# Designing a minibinder against a methyltransferase

The target is a methyltransferase, possibly a single domain of the full protein.

Target sequence: MKPVLDTTAGSRMFHFDKENELVLFGDIRSEQHVLCDGRALSITPDVILDFRNLPFATESFKVVIFDPPHLIRVGANAWMGKKYGRLSPTWRDDLAAGFAECFRVLDDYGVLIFKWNETQIPVSEVLELTPYAPLVGHRSGKTARTHWITFLKVAGDE

Starting binder sequence: QYLYDNMNSPKGKKLYKALEKDAKKDVKEVAKENGFDKKEKKKLEKEHDDLIDMTLEEYLLYER

Predicted complex (target, then binder):
Amino acid sequence: MKPVLDTTAGSRMFHFDKENELVLFGDIRSEQHVLCDGRALSITPDVILDFRNLPFATESFKVVIFDPPHLIRVGANAWMGKKYGRLSPTWRDDLAAGFAECFRVLDDYGVLIFKWNETQIPVSEVLELTPYAPLVGHRSGKTARTHWITFLKVAGDE
Amino acid sequence: QYLYDNMNSPKGKKLYKALEKDAKKDVKEVAKENGFDKKEKKKLEKEHDDLIDMTLEEYLLYER
Repeated sequence: MKPVLDTTAGSRMFHFDKENELVLFGDIRSEQHVLCDGRALSITPDVILDFRNLPFATESFKVVIFDPPHLIRVGANAWMGKKYGRLSPTWRDDLAAGFAECFRVLDDYGVLIFKWNETQIPVSEVLELTPYAPLVGHRSGKTARTHWITFLKVAGDE
Repeated sequence: QYLYDNMNSPKGKKLYKALEKDAKKDVKEVAKENGFDKKEKKKLEKEHDDLIDMTLEEYLLYER
């Protein structure tokens, strides 16, 4: 089993090596789009999966990446919706299940890398959806609304 | 200021215009579908402006 699972690979935008053999690239989508600027958007996961029910055994990965959709007020045909995905009205339950599955498939002392942009939904509302406490974080972007949050899975106590 | 310089490049300006045009259309559609009043639509416009900035920064930084 590859040591790193990306549950929401998309176009693999943040991966320095987009063909990294250490990473299993997963996504619910396998799609091709032409973006509003004429560029191609290619979503080509190694495995099609739903982060709410990951097709992997408990404690299978050392690192899990979780960059779920963060938009609820965008249209289905909008560029942003195609690029980042859209949340459904059940997003609280969906994200809670996603966190639970991400932590389930992590090894003890494994690392979850969570990305969230809080323009439409505050990160505080999302962090309430998991009992695990964040370890460290960083904010990026012009308005510092993009959060990169790292969790460490602690066996037994959490 | 590498990111700032790339955002103001010819490529960055072209992408921004495309994103802005797409977002303007989307704001109209979303506001209409949800029956947003003037205040709600203005908030949506700002959200889209902030998302354009995020998108442009990420695209130019990570997408060659």

All structures here are computed, and each verdict rests on a prediction of the interface, not on a measured affinity.

## 1. T55H

T55H ranks about level with the starting design, which remains the parent, the design on which the next change is made. In the binder's second helix, Thr55 rests against target Trp79 and Tyr84. Histidine keeps both contacts, reaches target Arg39 and Lys83, and hydrogen-bonds to Arg39 and Tyr84. Losses elsewhere may offset these gains: binder Ala18 leaves target Cys36, and binder Met54 leaves target His70.

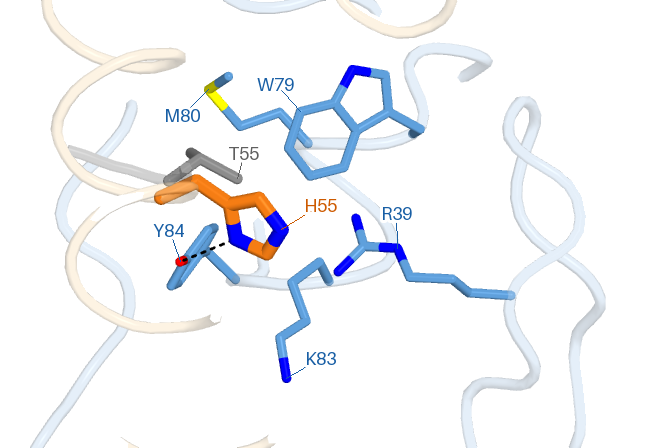
T55H with target Arg39, Trp79, Lys83 and Tyr84, showing the old side chain in gray, the new one in orange and target residues in blue. Here and below, any dashes link polar atoms that lie close in one sampled model; the description keeps to bonds found in a majority of the models.

## 2. M54V

M54V makes no appreciable difference to the ranking and is not kept. Binder Met54, also in the second helix, lies against target His70, Tyr84 and Asn117. The shorter valine only grazes target Tyr84, Asn117 and Thr146, while binder Thr55 gains a hydrogen bond to Tyr84. Methionine's long reach appears dispensable here.

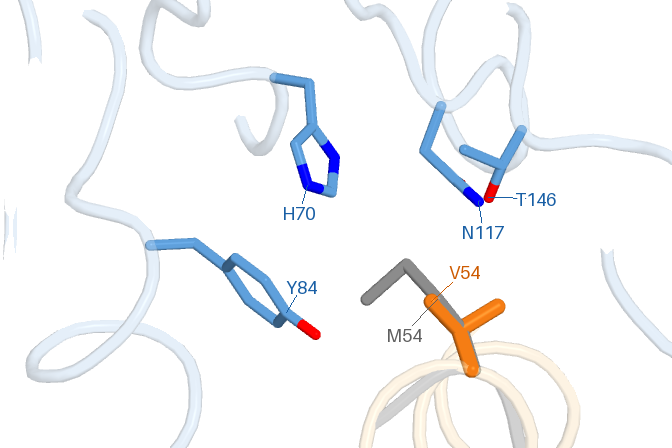
M54V among target His70, Tyr84, Asn117 and Thr146.

## 3. E58T

The E58T mutant is a poorer predicted binder, so glutamate stays. From the second helix, binder Glu58 touches target Met13 and Phe14, hydrogen-bonds to Tyr84 and forms a salt bridge with Lys115. Threonine retains only the Met13 contact, and binder Glu63 loses its own contact with that residue. A short, neutral side chain probably cannot replace the carboxylate's polar interactions.

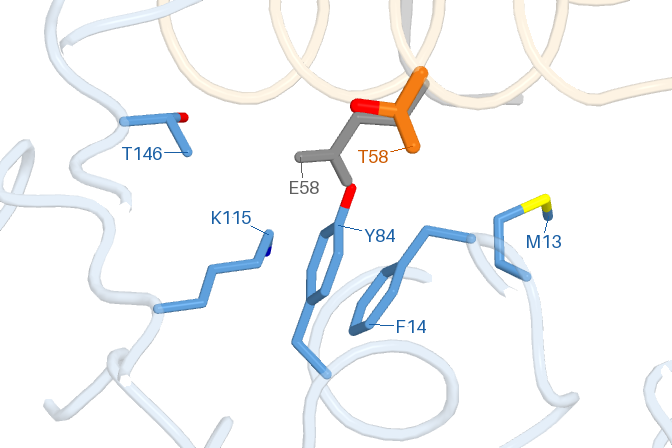
E58T beside target Met13, Phe14, Tyr84 and Lys115.

## 4. L51A

L51A ranks far worse than the parent and is dropped. Binder Leu51, midway along the second helix, nestles among target Leu71, Met80, Thr119 and Gln120. Alanine reaches only Met80. Binder His48 also comes into contact with that methionine, but this apparently does little to replace the nonpolar surface that leucine buries.

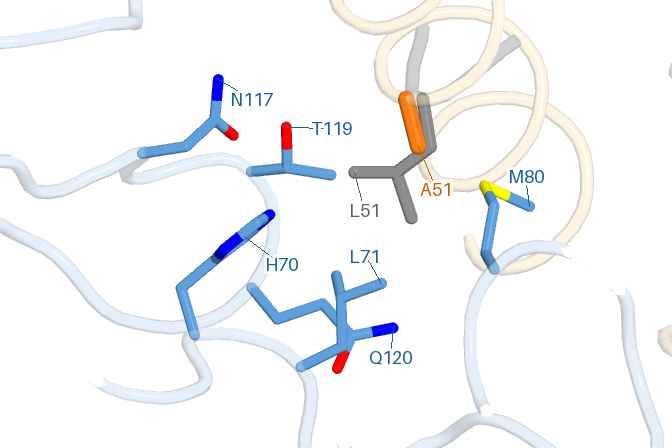
L51A with target Leu71, Met80, Thr119 and Gln120.

## 5. Y59L

With Y59L the ranking is essentially unchanged, and the parent stands. Tyr59, in the binder's second helix, leans on target Arg39, whereas leucine meets target Trp79 instead. The two contacts may be of similar value, and the aromatic ring does not seem essential.

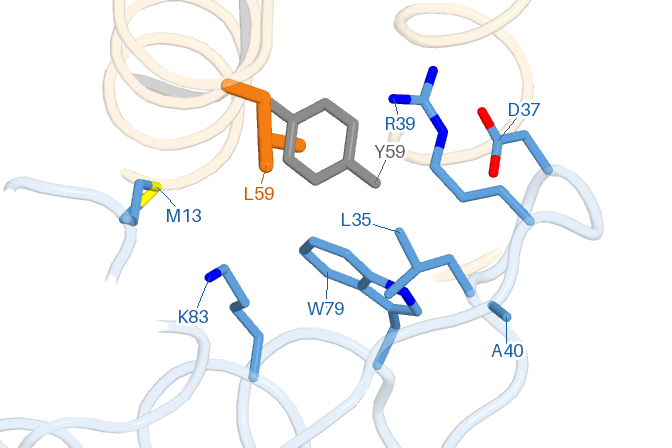
Y59L near target Arg39, Trp79 and Lys83.

## 6. D26M

D26M gives a much poorer predicted binder and is discarded. Asp26, in the binder's first helix, touches target Val74 and Ala78 and hydrogen-bonds to the backbone of Gly75. Methionine lies against all three but makes no such bond. This suggests that the target loop needs a polar partner for its backbone, a role that nonpolar contact cannot fill.

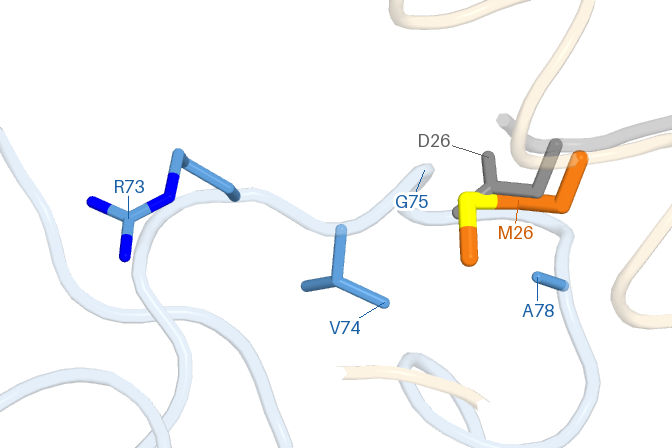
D26M alongside target Val74, Gly75 and Ala78.

## 7. E47I

The E47I mutant ranks far worse, and the parent is retained. Binder Glu47, in the second helix, forms a salt bridge with target Arg73, touches Thr119 and hydrogen-bonds to Gln120. The mutant cannot be placed reliably on the target, so its contacts are unknown. Isoleucine's side chain offers neither charge nor hydrogen bonding, which is a plausible reason for the drop.

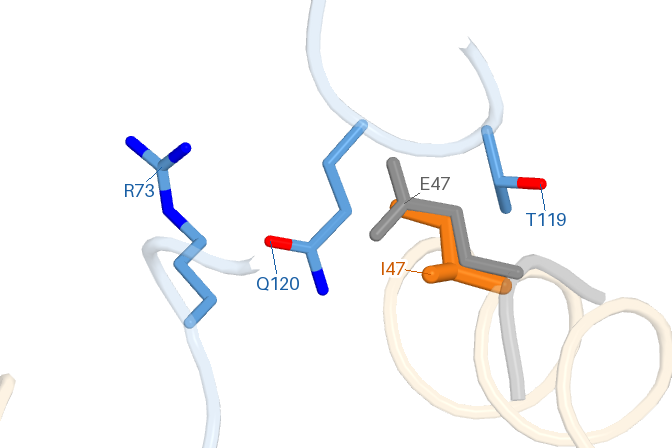
E47I with target Arg73, Thr119 and Gln120.

## 8. M54L

M54L is a better predicted binder and becomes the parent. Leucine keeps methionine's contacts with target Tyr84 and Asn117 but gives up His70. Elsewhere, binder His48 meets target Met80, binder Glu57 meets target Lys142, and binder Thr55 hydrogen-bonds to target Tyr84, while binder Glu58 leaves target Phe14.

Leucine is less flexible than methionine and longer than valine, so it may seat the second helix better than either. The contacts do not settle this, since the His48 and Thr55 gains also appear with L51A.

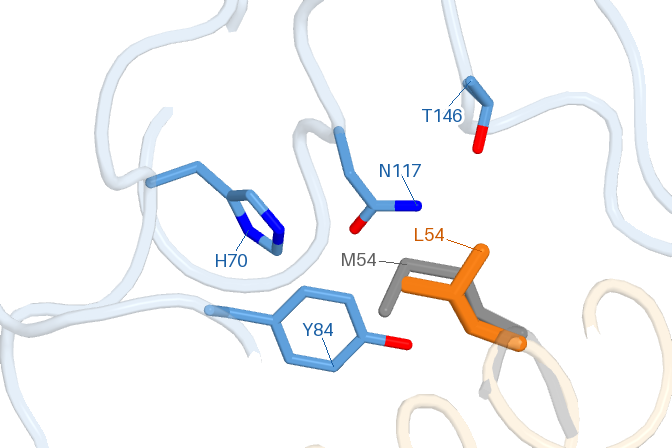
M54L among target His70, Tyr84, Asn117 and Thr146.

## 9. V30Y

V30Y ranks on a par with the new parent and is not carried forward. In this parent, Val30 of the binder's first helix touches target Val74. Tyrosine adds target Arg73, and binder Leu19 picks up target Cys36, but binder Phe36 loses its contact with Arg73. The larger ring seems to redistribute contacts without a net benefit.

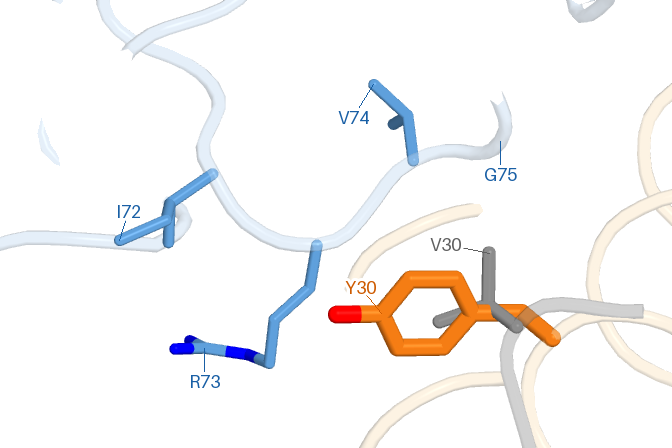
V30Y next to target Arg73 and Val74.

## 10. K46R

K46R leaves the ranking about where it is, so lysine stays. Binder Lys46, in the second helix, holds its positive charge close to target Arg145. Arginine is also positive and finds no consistent target partner. Losing the close approach of like charges brings no evident gain, suggesting that it costs the parent little.

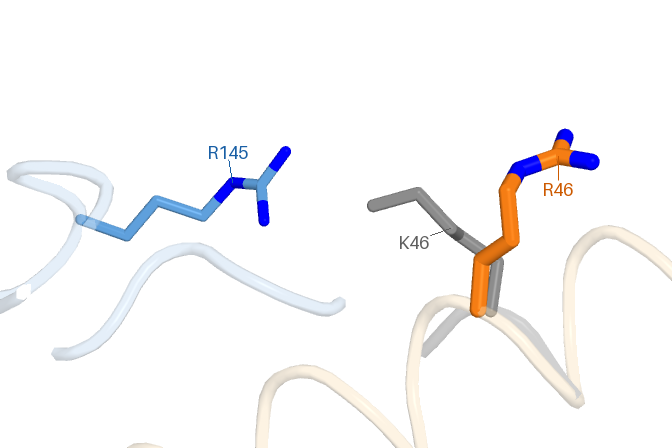
K46R and target Arg145.

## 11. A18K

A18K ranks better, and the parent now carries both M54L and A18K. Ala18, in the binder's first helix, touches target Cys36 and Asp37, while lysine touches only Cys36. The new contacts are at the binder's N-terminus, where Leu3 meets target Arg39 and Tyr4 lies against target Asp37 and hydrogen-bonds to it. Meanwhile binder Leu54 leaves target Tyr84, binder Glu57 leaves target Lys142, and binder Glu58 loses a salt bridge with target Lys83.

The benefit may therefore be indirect, through the N-terminus. A positive charge near target Asp37 could also help, although lysine forms no salt bridge in the model.

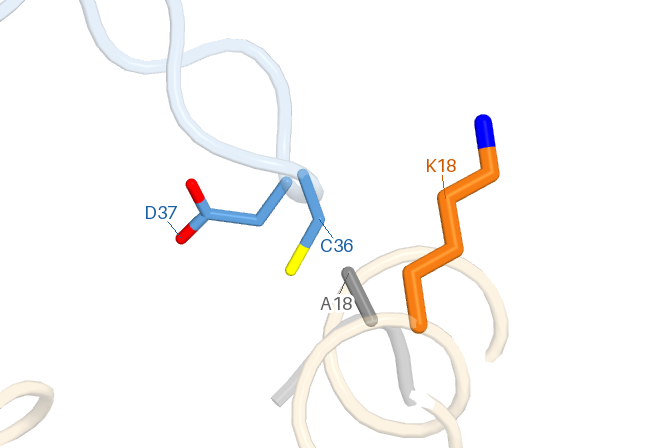
A18K beside target Cys36 and Asp37.

## 12. E58F

E58F yields a far poorer predicted binder and is set aside. In this parent, binder Glu58 touches target Met13 and Tyr84 and hydrogen-bonds to the latter. Phenylalanine lies against target Met13 and Phe14 but loses Tyr84, and binder Leu3 and Tyr4 release target Arg39 and Asp37. Threonine and phenylalanine both lack the bond to Tyr84, which suggests that the polar group matters more here than bulk.

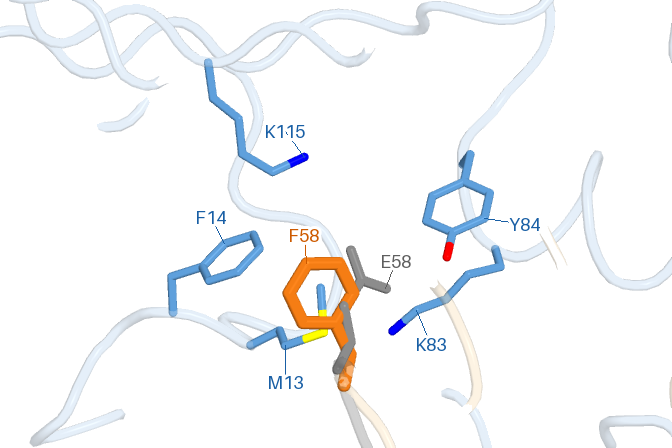
E58F with target Met13, Phe14 and Tyr84.

## 13. L19Y

The L19Y mutant ranks much worse, so leucine is kept. Binder Leu19, in the first helix, touches target Asp37 and Trp79, and its backbone hydrogen-bonds to Trp79. Tyrosine still touches both, adds target Cys36 and hydrogen-bonds to Asp37. However, the backbone bond disappears, as do the contacts of binder Leu3 and Tyr4 with target Arg39 and Asp37. The ring may displace an arrangement worth more than its own new contacts.

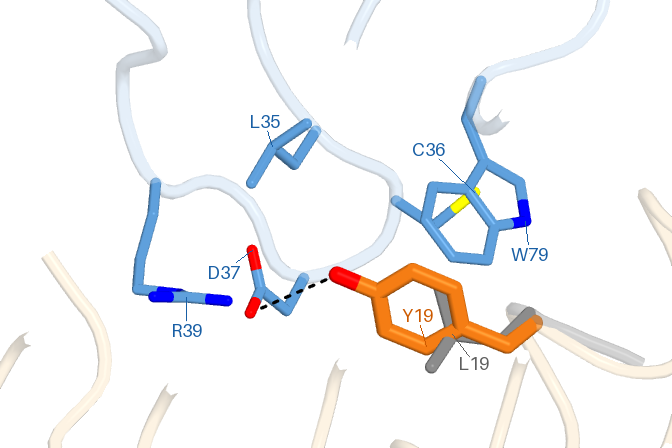
L19Y among target Cys36, Asp37, Arg39 and Trp79.

## 14. I52Y

I52Y is a much poorer predicted binder than the parent and is not adopted. Binder Ile52, in the second helix, rests on target Trp79, and tyrosine extends this to Met80. Binder Leu51 gains target Gln120, and binder Thr55 gains packing with target Lys83 and Tyr84. Yet binder Leu3 and Tyr4 again lose target Arg39 and Asp37. Extra bulk may shift the binder at the expense of its N-terminus, though the contacts do not clearly explain so large a drop.

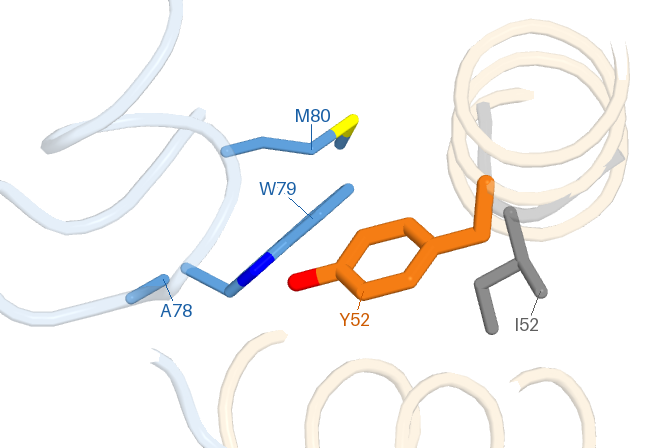
I52Y near target Ala78, Trp79 and Met80.

## 15. T55H

Made in the parent carrying M54L and A18K, T55H ranks far worse and is dropped. Binder Thr55 now hydrogen-bonds to target Arg39 and Tyr84 and touches Arg39 and Trp79. Histidine bonds to target Asp37, Arg39 and Lys83, but not to Tyr84. Binder Tyr4 loses its hold on Asp37, and the salt bridge with Lys83 passes from binder Glu63 to binder Glu58.

Histidine may compete for partners that this parent already engages. That would fit its neutral result in the starting design, where binder Tyr4 has no bond to lose.

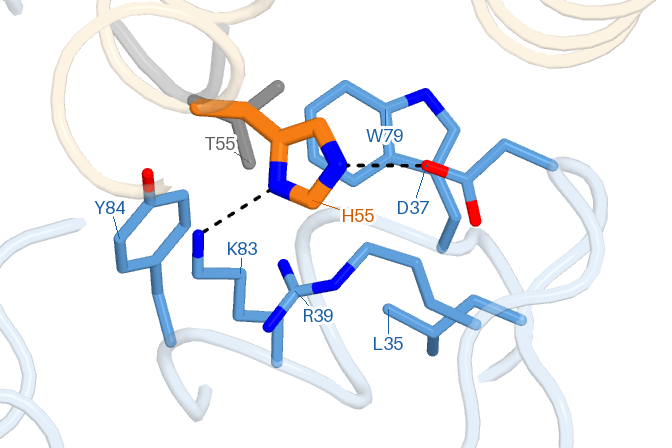
T55H with target Asp37, Arg39, Trp79, Lys83 and Tyr84.

## 16. D22E

With D22E the design ranks worse, and aspartate remains. Binder Asp22, in the first helix, touches target Cys36 and Trp79 and hydrogen-bonds to the Trp79 backbone. Glutamate keeps only Cys36. Binder Leu19 also loses its backbone bond to target Trp79, and binder Leu3 leaves target Arg39. Since the charge is the same, the extra methylene probably carries the carboxylate out of position.

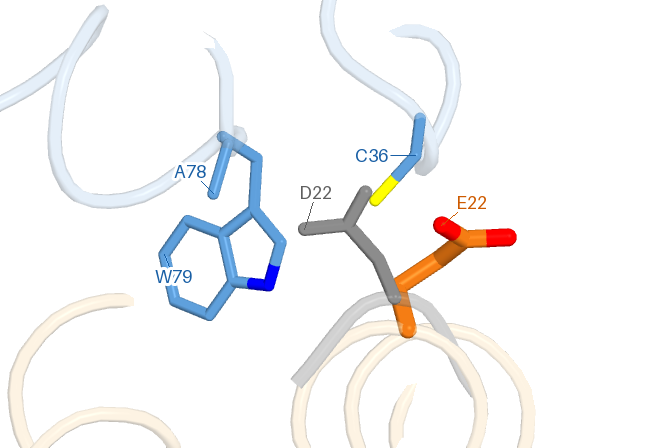
D22E beside target Cys36, Ala78 and Trp79.

## 17. D26N

D26N makes a poorer predicted binder, leaving the parent in place. Like binder Asp26, asparagine hydrogen-bonds to the backbone of target Gly75 and touches Ala78, but it loses Val74. Farther away, binder Leu54 regains target Tyr84 and binder Glu63 leaves target Met13. The penalty is milder than that of methionine in the earlier parent, consistent with the hydrogen bond supplying part of aspartate's value and its charge or fit supplying the rest.

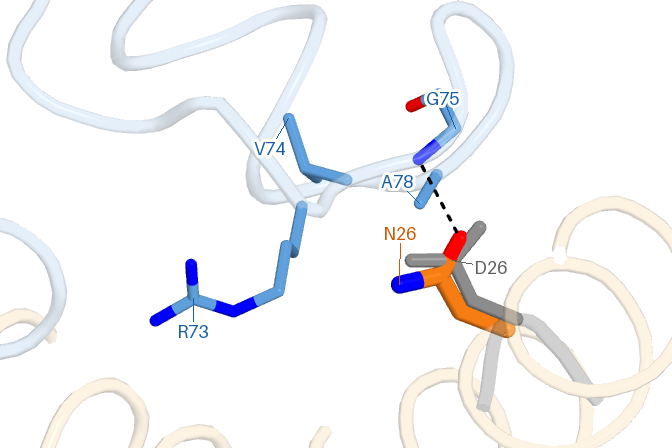
D26N alongside target Val74, Gly75 and Ala78.

## The final design

The best design carries A18K and M54L. It ranks far better than the starting binder, and its interface is predicted with confidence.

Final binder sequence: QYLYDNMNSPKGKKLYKKLEKDAKKDVKEVAKENGFDKKEKKKLEKEHDDLIDLTLEEYLLYER

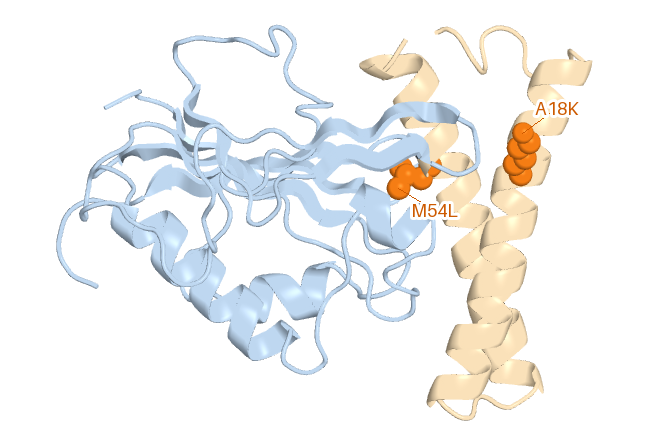
The final complex, with the target in pale blue, the binder in pale orange and the side chains changed by A18K and M54L as orange spheres.

## What this target wants from a binder

On the binder's first helix, the predictions favor short acidic side chains that bond to the target backbone: Asp22 to target Trp79, and Asp26 to target Gly75. Even the close substitutes tried rank worse. Lysine is preferred to alanine at binder position 18, possibly because it helps binder Leu3 and Tyr4 engage target Arg39 and Asp37.

On the second helix, they favor a substantial nonpolar side chain, Leu51, against target Leu71 and Met80. Polar residues flank it: binder Glu47 pairs with target Arg73 and Gln120, while binder Thr55 and Glu58 hydrogen-bond to target Tyr84. Leucine is the best residue tried at binder position 54, although it has no steady target contact in the final model. Binder positions 30, 46 and 59 each tolerate the one substitution tested.

The predictions disfavor shrinking binder Leu51, replacing the acids at 26, 47 or 58 with nonpolar residues, and adding rings near target Trp79, whether tyrosine at 19 or 52 or, in the final design, histidine at 55. Each of these rings gains local contacts while the binder's N-terminus loses others, so a change is best judged across the whole modelled interface.